# Design review: a nanobody against a Campylobacterales ACT domain-containing protein

The starting design was a 114-residue nanobody (VHH), modelled against an ACT domain-containing protein from Campylobacterales, whose sequence here may represent just one domain.

Target sequence: PKGRMILFKNTDVPGVIGDVGQILARHHVNIADFRLGRDKSGLALAVIIVDNDVSDIVLRELDALEASIFVKYVIL

Starting nanobody: QVQLVETGGGLVQPGGSLRLSCTASGFTLGDYLVTWYRQAPGKQRELVAVILRDGSRTNYTDSVRGRFTISRDNTKNMVYLQMNSLKPEDTAVYYCNVFKLNSWGQGTQVTVSS

In silico complex, binder last:
């Protein structure tokens, strides 16, 4: 398995991706790749490939963001 | 016990305006980000606008940007959608929603027709 990724569904208000970056930086999680798309309803999905393991604390902080709909962590 | 109620829909001619209101019972709406969605007949529900709990950040779908304004008055436990320059393609049932509580209203019908 070749990757650690965070799936972050959100309402795409201005600044939400900056908020994500600040959380990951505070927890020393390095982003290897970052892709943002939209679903048919207009909600955003960020796929964030990371180089470090992501703790439950980080996932809870991401989920606590006001614009967060869900956060899922997947190791492939 | 947690309810959202939308009001302000109606029939309006193209170019007209309506103001939709969303209020809550059973919780404080001012603690939450609120979205407006709409669903036209035969189509999937689509995002229209979003506002953070303090009103500091908003966003809109492209088809309504510049015509619709989302706002809130937390002292009245209300969120509004001001819809200007209405077009027939804006015809839909409009819903307000709080994702964090999985809470939706029953919707209010907006019909834009001459």
């Amino acid at each position: 398995p070749k990757g650690r990724m965070i799936l972050f569904k959100n309402t795409d208000v201005p600044g939400v991706i900056g908020d994500v970056g600040q959380i990951l930086a505070r927890h020393h999680v390095n982003i290897a790749d970052f892709r943002l798309g939209r679903d048919k309803s207009g909600l955003a999905l960020a796929v964030i490939i990371v180089d470090n393991d992501v703790s439950d604390i980080v996932l809870r902080e991401l989920d606590a963001l006001e614009a967060s709909i869900f956060v899922k962590y997947v190791i492939l | 016990q947690v309810q959202l109620v939308e009001t302000g829909g109606g029939l309006v001619q193209p170019g007209g305006s309506l103001r939709l209101s969303c209020t809550a019972s059973g919780f404080t709406l001012g603690d939450y980000l609120v979205t407006w969605y709409r669903q036209a007949p035969g189509k999937q529900r689509e995002l229209v606008a979003v506002i953070l709990r303090d009103g500091s950040r908003t966003n809109y779908t492209d088809s309504v940007r510049g015509r619709f304004t989302i706002s809130r008055d937390n002292t009245k436990n209300m969120v509004y959608l001001q819809m200007n320059s209405l077009k027939p393609e804006d015809t839909a049932v409009y819903y307000c929603n709080v994702f964090k509580l999985n809470s939706w209203g029953q919707g209010t019908q907006v019909t834009v027709s001459s």

All structures and effects described here were computed, and none was measured. Numbering runs sequentially along each chain rather than following an antibody scheme.

The nanobody sat mainly on target loops. Its CDR2 lay along target residues D12 to G15, reaching helical D19 on one side and E66 on the other. CDR1 touched target T11, E66 and A67, while CDR3 met T11, L43 and the stretch from D63 to I69. Framework residue L47 formed a backbone-to-backbone hydrogen bond with target S41.

Each design was made from, and compared with, the parent sequence, meaning the best design up to that point. All edits were to the binder.

## 1. T58M

Binder T58, in CDR2, only grazed target P14. Compared with the parent sequence, T58M was predicted to preserve affinity. Methionine made the same marginal contact, so its extra length apparently found little to engage. The edit was not kept.

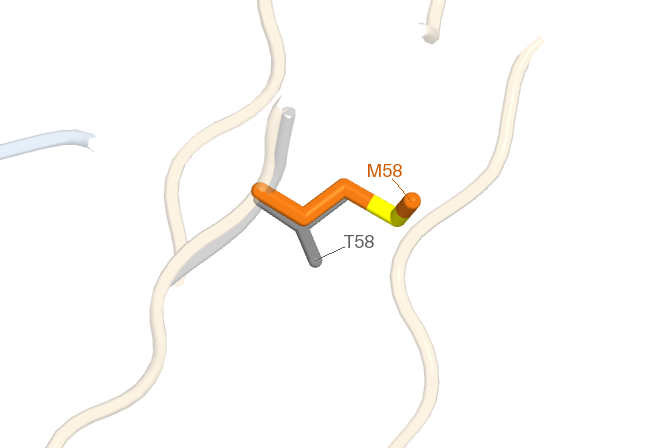
T58M is shown with the old side chain in gray and the new in orange, while target residues, blue in these close-ups, are too distant to be drawn here. Dashes in these pictures mark polar contacts in a single prediction; some don't hold up in repeat predictions, and the text doesn't count them.

## 2. R57L

Binder R57, in CDR2, lay against target V13 and G15, hydrogen-bonded to the P14 backbone and formed a salt bridge with D19. Predicted binding with R57L worsened sharply, and the complex could not be placed reliably. Leucine's side chain offers neither charge nor hydrogen bonds, which probably mattered at so polar a contact. R57 stayed.

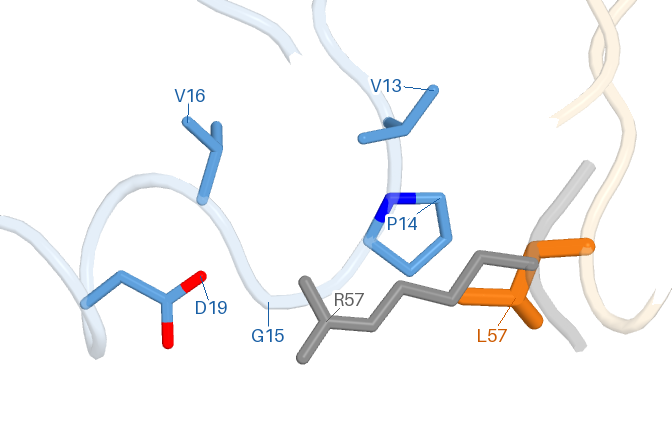
R57L is shown with target V13, P14, G15, V16 and D19.

## 3. T58S

T58S removed a methyl group from the binder threonine that skirted target P14. In the model, this made the nanobody bind no differently. Serine still brushed P14, suggesting that the methyl contributed little. The parent sequence was unchanged.

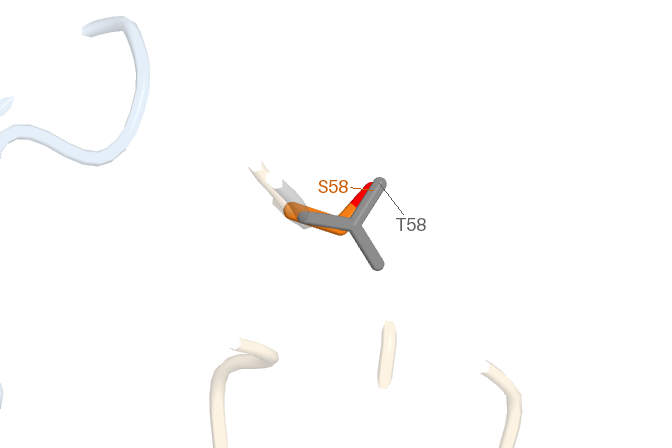
T58S is shown with no target residue near enough to be drawn.

## 4. L52T

Binder L52, in CDR2, rested against target V13 and E66. The L52T variant was expected to bind more tightly than the parent sequence. Threonine kept both neighbours, so the contacts did not explain the gain, though a smaller, partly polar side chain may suit a spot shared by a valine and a glutamate. L52T was carried forward.

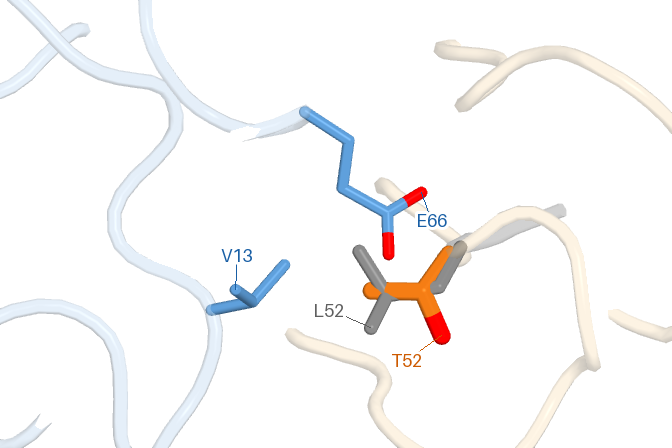
L52T is shown with target V13 and E66.

## 5. N59R

Binder N59, in CDR2, hydrogen-bonded to the backbone of target D12 and leaned on P14. N59R pushed predicted binding steeply downward. No dependable pose emerged, leaving no contacts from which to infer why the longer, charged side chain fared poorly in this sequence. The edit was set aside.

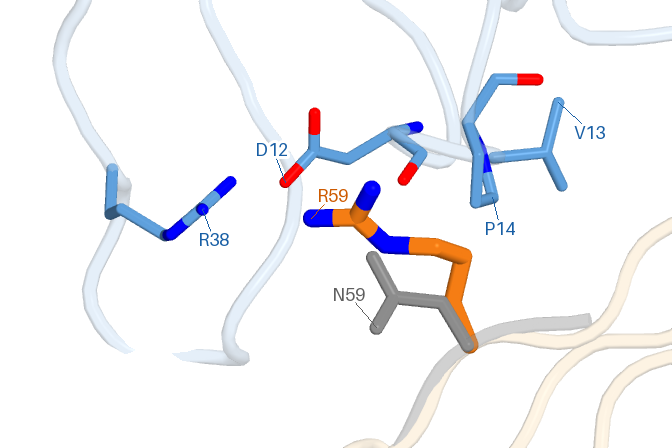
N59R is overlaid on the parent's pose, with target D12, V13, P14 and R38.

## 6. R53S/R57K

Binder R53, in CDR2, lay against target E66 and shared a backbone hydrogen bond with it, while R57 spanned V13 to G15 and paired with D19. R53S/R57K was predicted to reduce affinity greatly, and the binding mode became uncertain. Serine gave up length and charge, and lysine lacked arginine's broad hydrogen-bonding head. Either could have been responsible, and neither was kept.

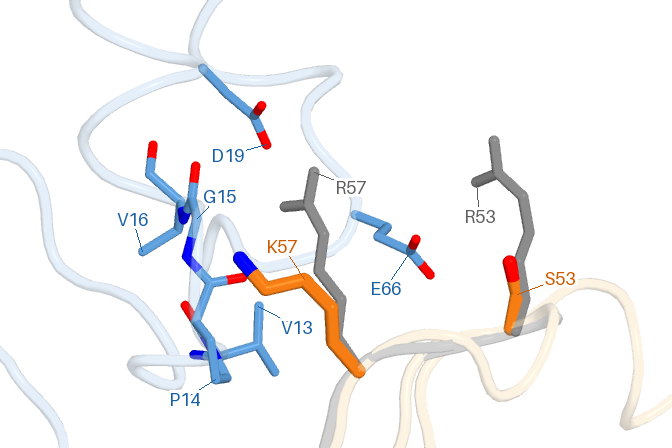
R53S/R57K is overlaid on the parent's pose, with target V13 to V16, D19 and E66.

## 7. R57I

R57I put a branched hydrophobic residue in place of the binder arginine that touched target V13 to G15 and reached D19. Modelled binding worsened. Isoleucine touched only P14, without the backbone hydrogen bond or salt bridge. Together with leucine's result, this suggested that nonpolar contact could not replace those interactions. R57 was retained.

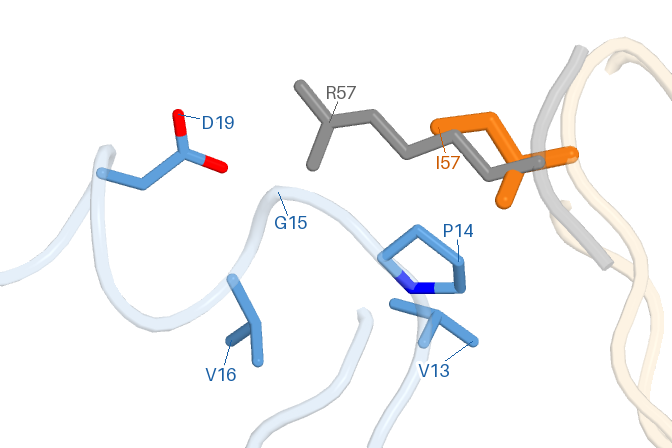
R57I is shown with target V13, P14, G15, V16 and D19.

## 8. R53N

R53N changed only the binder arginine lying against target E66. By prediction, it made the nanobody bind far worse, and no trustworthy pose was found. A backbone hydrogen bond need not depend on the side chain, so the loss more likely involved arginine's length or its charge near the glutamate. The edit was dropped.

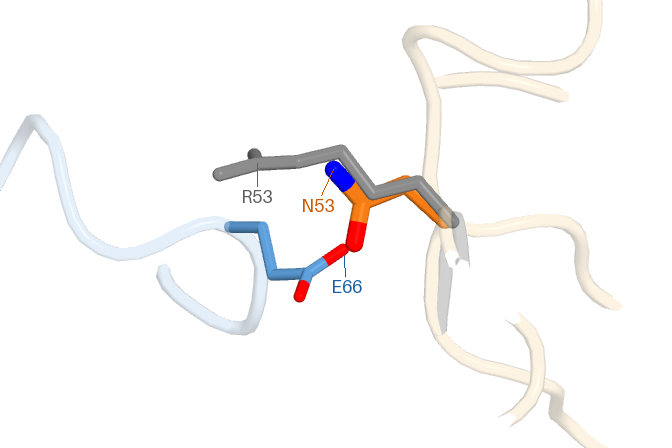
R53N is overlaid on the parent's pose, with target E66.

## 9. F99H

Binder F99, in CDR3, contacted target T11, L43 and I69. The F99H variant was expected to bind more tightly than the parent sequence. Histidine kept only I69, and binder L47 lost a contact with target G42. The smaller, more polar ring may have been easier to accommodate, but the thinner contacts did not account for the gain. F99H joined L52T in the parent sequence.

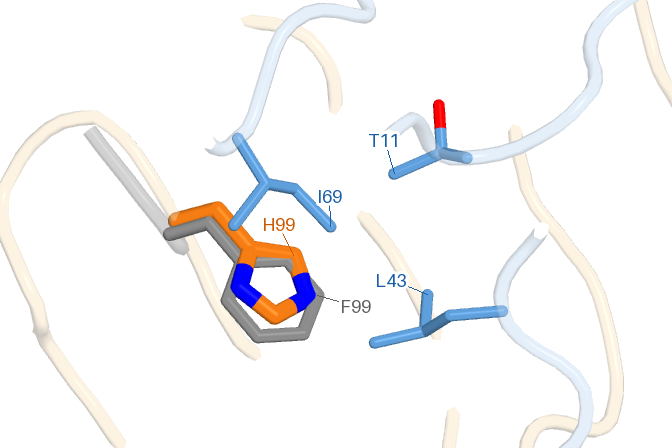
F99H is shown with target T11, L43 and I69.

## 10. T52G/R57N

Binder T52 sat against target V13 and E66, and R57 held the P14 backbone and D19. T52G/R57N drove computed binding far downward. Glycine scarcely reached E66 and asparagine touched only V13, although binder V50 gained contact with target T11. Both shortened residues plausibly cost something, but their shares could not be separated. Neither edit was adopted.

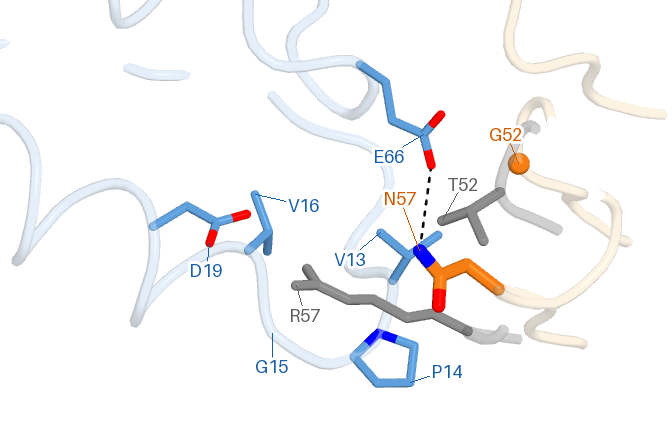
T52G/R57N is shown with target V13 to V16, D19 and E66.

## 11. T58M

T58M returned, now alongside L52T and F99H, with binder T58 still at the fringe of target P14. It was predicted to leave affinity about the same. Methionine again only skimmed P14, consistent with a peripheral position, and was not carried forward.

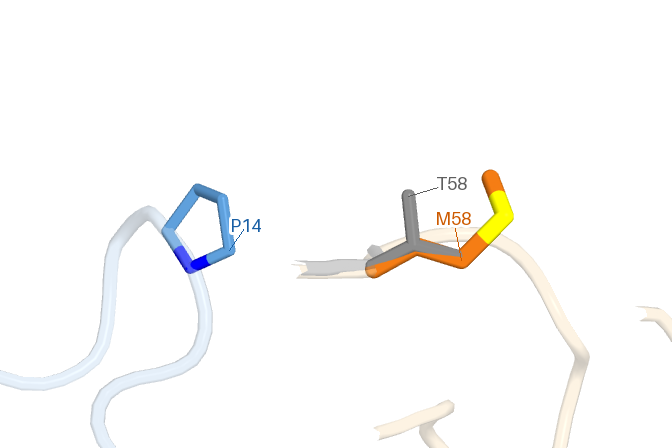
T58M is shown with target P14.

## 12. L33T

Binder L33, in CDR1, nestled against target T11, E66 and A67. Predicted binding with L33T worsened greatly. Threonine traded that packing for a hydrogen bond to the E66 backbone. Binder K100 lost its L65 hydrogen bond and E66 contact while gaining a D63 salt bridge and S68 contact, and binder V50 picked up T11. The new interactions apparently could not replace leucine's nonpolar bulk, so L33 stayed.

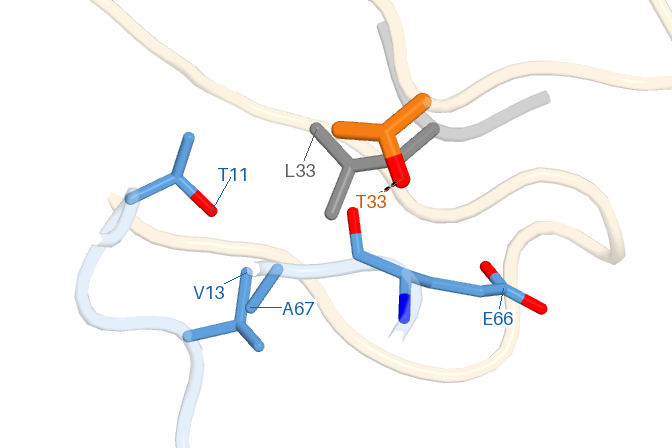
L33T is shown with target T11, V13, E66 and A67.

## 13. N59V

N59V removed the binder amide that bonded to the target D12 backbone beside P14. In the model, it made the nanobody bind worse. Valine only brushed T11 and D12. Binder V50 gained target T11, but L33 lost it and R57 lost G15. A side chain unable to hydrogen-bond probably held this loop less well, and the edit was discarded.

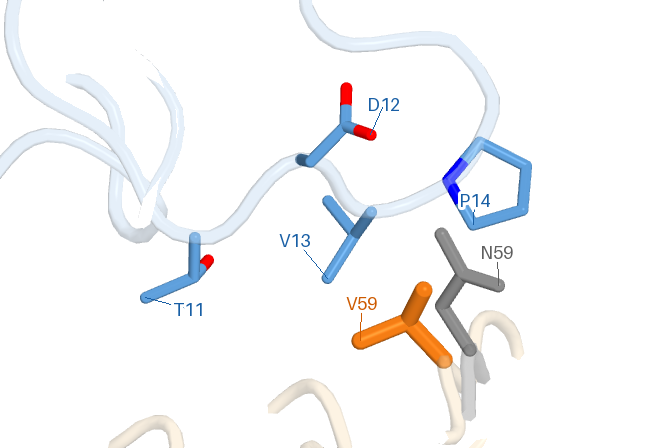
N59V is shown with target T11, D12, V13 and P14.

## 14. L33P/N59K

Binder L33 covered target T11, E66 and A67, while N59 engaged D12 and P14. The L33P/N59K variant was expected to bind far less tightly than the parent sequence. The pose shifted, and proline hardly met E66. Lysine formed a salt bridge with D12 but approached the like-charged target R38. Binder R57 lost packing against P14 and G15, and K100 lost its L65 hydrogen bond. Removing leucine may have hurt again, but neither edit was isolated and neither was kept.

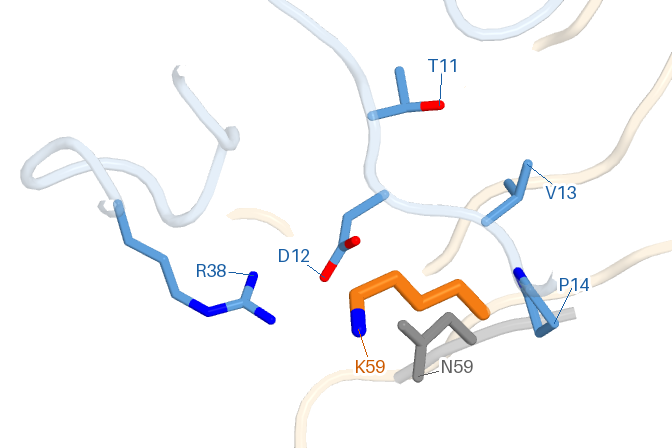
The N59K edit is shown with target T11 to P14 and R38.

## 15. T58M/N59R

Binder T58 grazed target P14, and N59 touched it while bonding to the D12 backbone. T58M/N59R pushed predicted binding upward, and both edits entered the parent sequence.

Methionine remained marginal. Arginine hydrogen-bonded to the backbones of target T11 and G42 and lay against D12, V13 and R38, despite sharing R38's charge. Binder L47 regained G42 and V50 gained T11, while R57 lost its packing against P14. Bridging the two target loops may have helped. However, N59R had fared far worse in design 5, without T58M or F99H, and T58M alone had been neutral, so the gain belonged to the pair in this background.

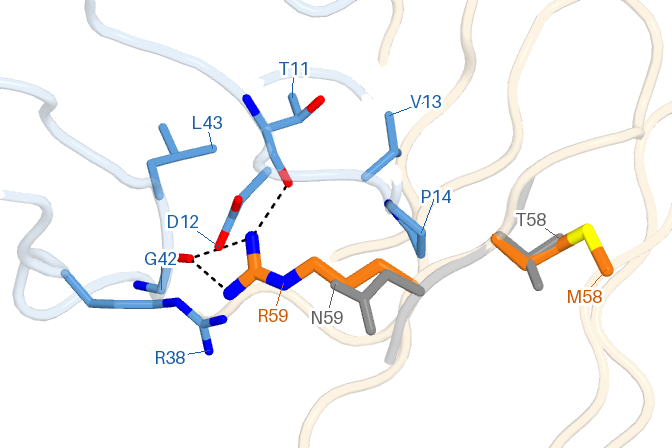
T58M/N59R is shown with target T11 to P14, R38, G42 and L43.

## 16. R53K

Binder R53 still lay against target E66, with a backbone hydrogen bond between them. R53K was predicted to preserve affinity. Lysine reproduced both interactions, suggesting that either long, positive side chain could serve here. With no gain, R53 remained.

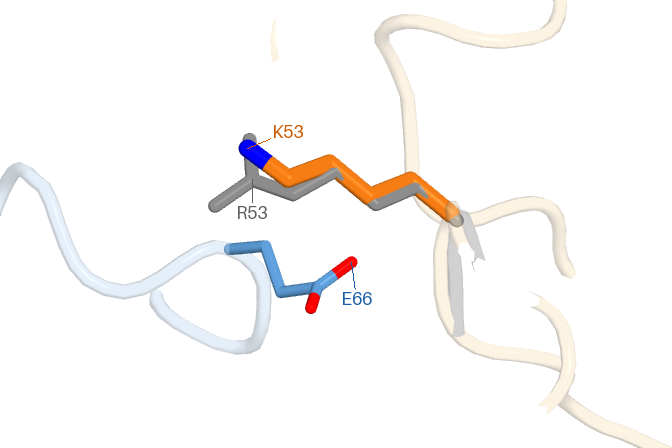
R53K is shown with target E66.

## 17. T52L/R53D

Binder T52 touched target V13 and E66, and R53 adjoined E66. Modelled binding with T52L/R53D worsened. Leucine touched only V13, which binder R57 no longer contacted. Aspartate kept the backbone hydrogen bond and packing but brought negative charge close to E66. Repulsion and the reversal of L52T could both have contributed. The drop was milder than with neutral asparagine in design 8, so charge alone did not explain position 53. Both edits were rejected.

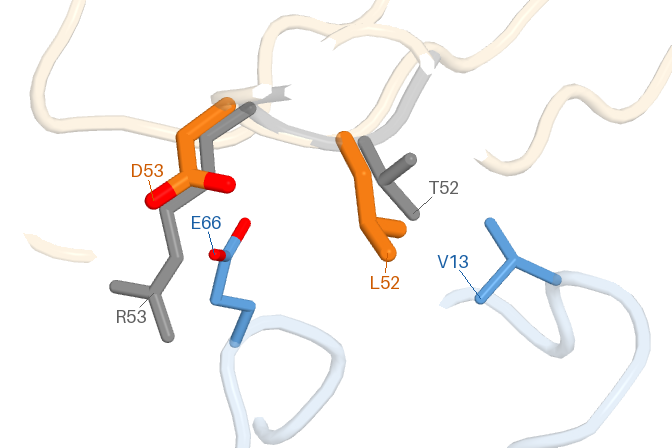
T52L/R53D is shown with target V13 and E66.

## 18. K100Y

Binder K100, in CDR3, hydrogen-bonded to the backbones of target D63, L65 and S68 and rested against E66. By prediction, K100Y made the nanobody bind far worse, with no credible pose. Lysine's ammonium group probably suited the backbone oxygens at this helix end in a way that a bulky, neutral ring could not. K100 was kept.

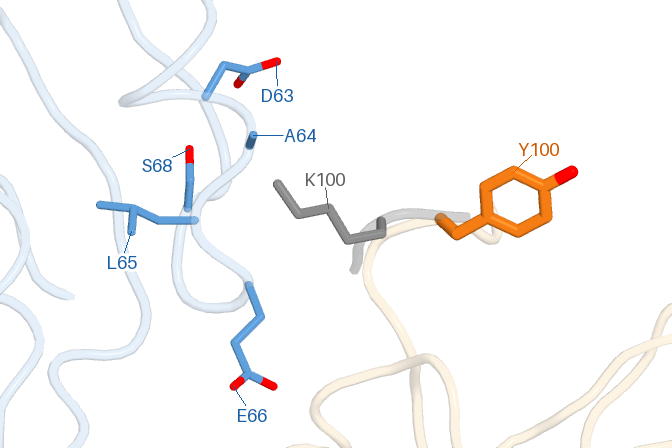
K100Y is overlaid on the parent's pose, with target D63 to E66 and S68.

## The best design and what the target favors

Design 15 was the best overall, carrying L52T/T58M/N59R/F99H. It was predicted to bind far better than the starting nanobody, and its interface was modelled with confidence.

Final nanobody: QVQLVETGGGLVQPGGSLRLSCTASGFTLGDYLVTWYRQAPGKQRELVAVITRDGSRMRYTDSVRGRFTISRDNTKNMVYLQMNSLKPEDTAVYYCNVHKLNSWGQGTQVTVSS

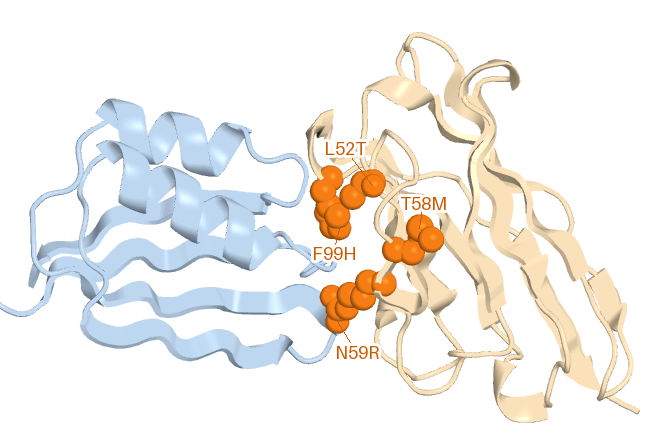
The whole final complex is shown with the target in pale blue, the binder in pale orange and the side chains that differ from the start as orange spheres.

The predictions favored a binder that engaged the target's exposed loop backbone with long, positive side chains. Binder R57 reached the P14 backbone and D19, and K100 held the backbone of D63, L65 and S68. Beside target E66, binder position 53 accepted arginine or lysine. Arginine at binder position 59 linked target T11 and G42, but was favored only in the company of M58 and H99.

Between these polar contacts, the predictions favored leucine at binder position 33 against target T11, E66 and A67, threonine over leucine at 52 against V13 and E66, and histidine over phenylalanine at 99 against I69. Position 58 was tolerant when edited alone.

The changes the predictions argued against were hydrophobic replacements for R57, valine at 59, tyrosine at 100, and shorter side chains at 33 or 53. A new hydrogen bond or salt bridge was not enough when the surrounding packing was lost.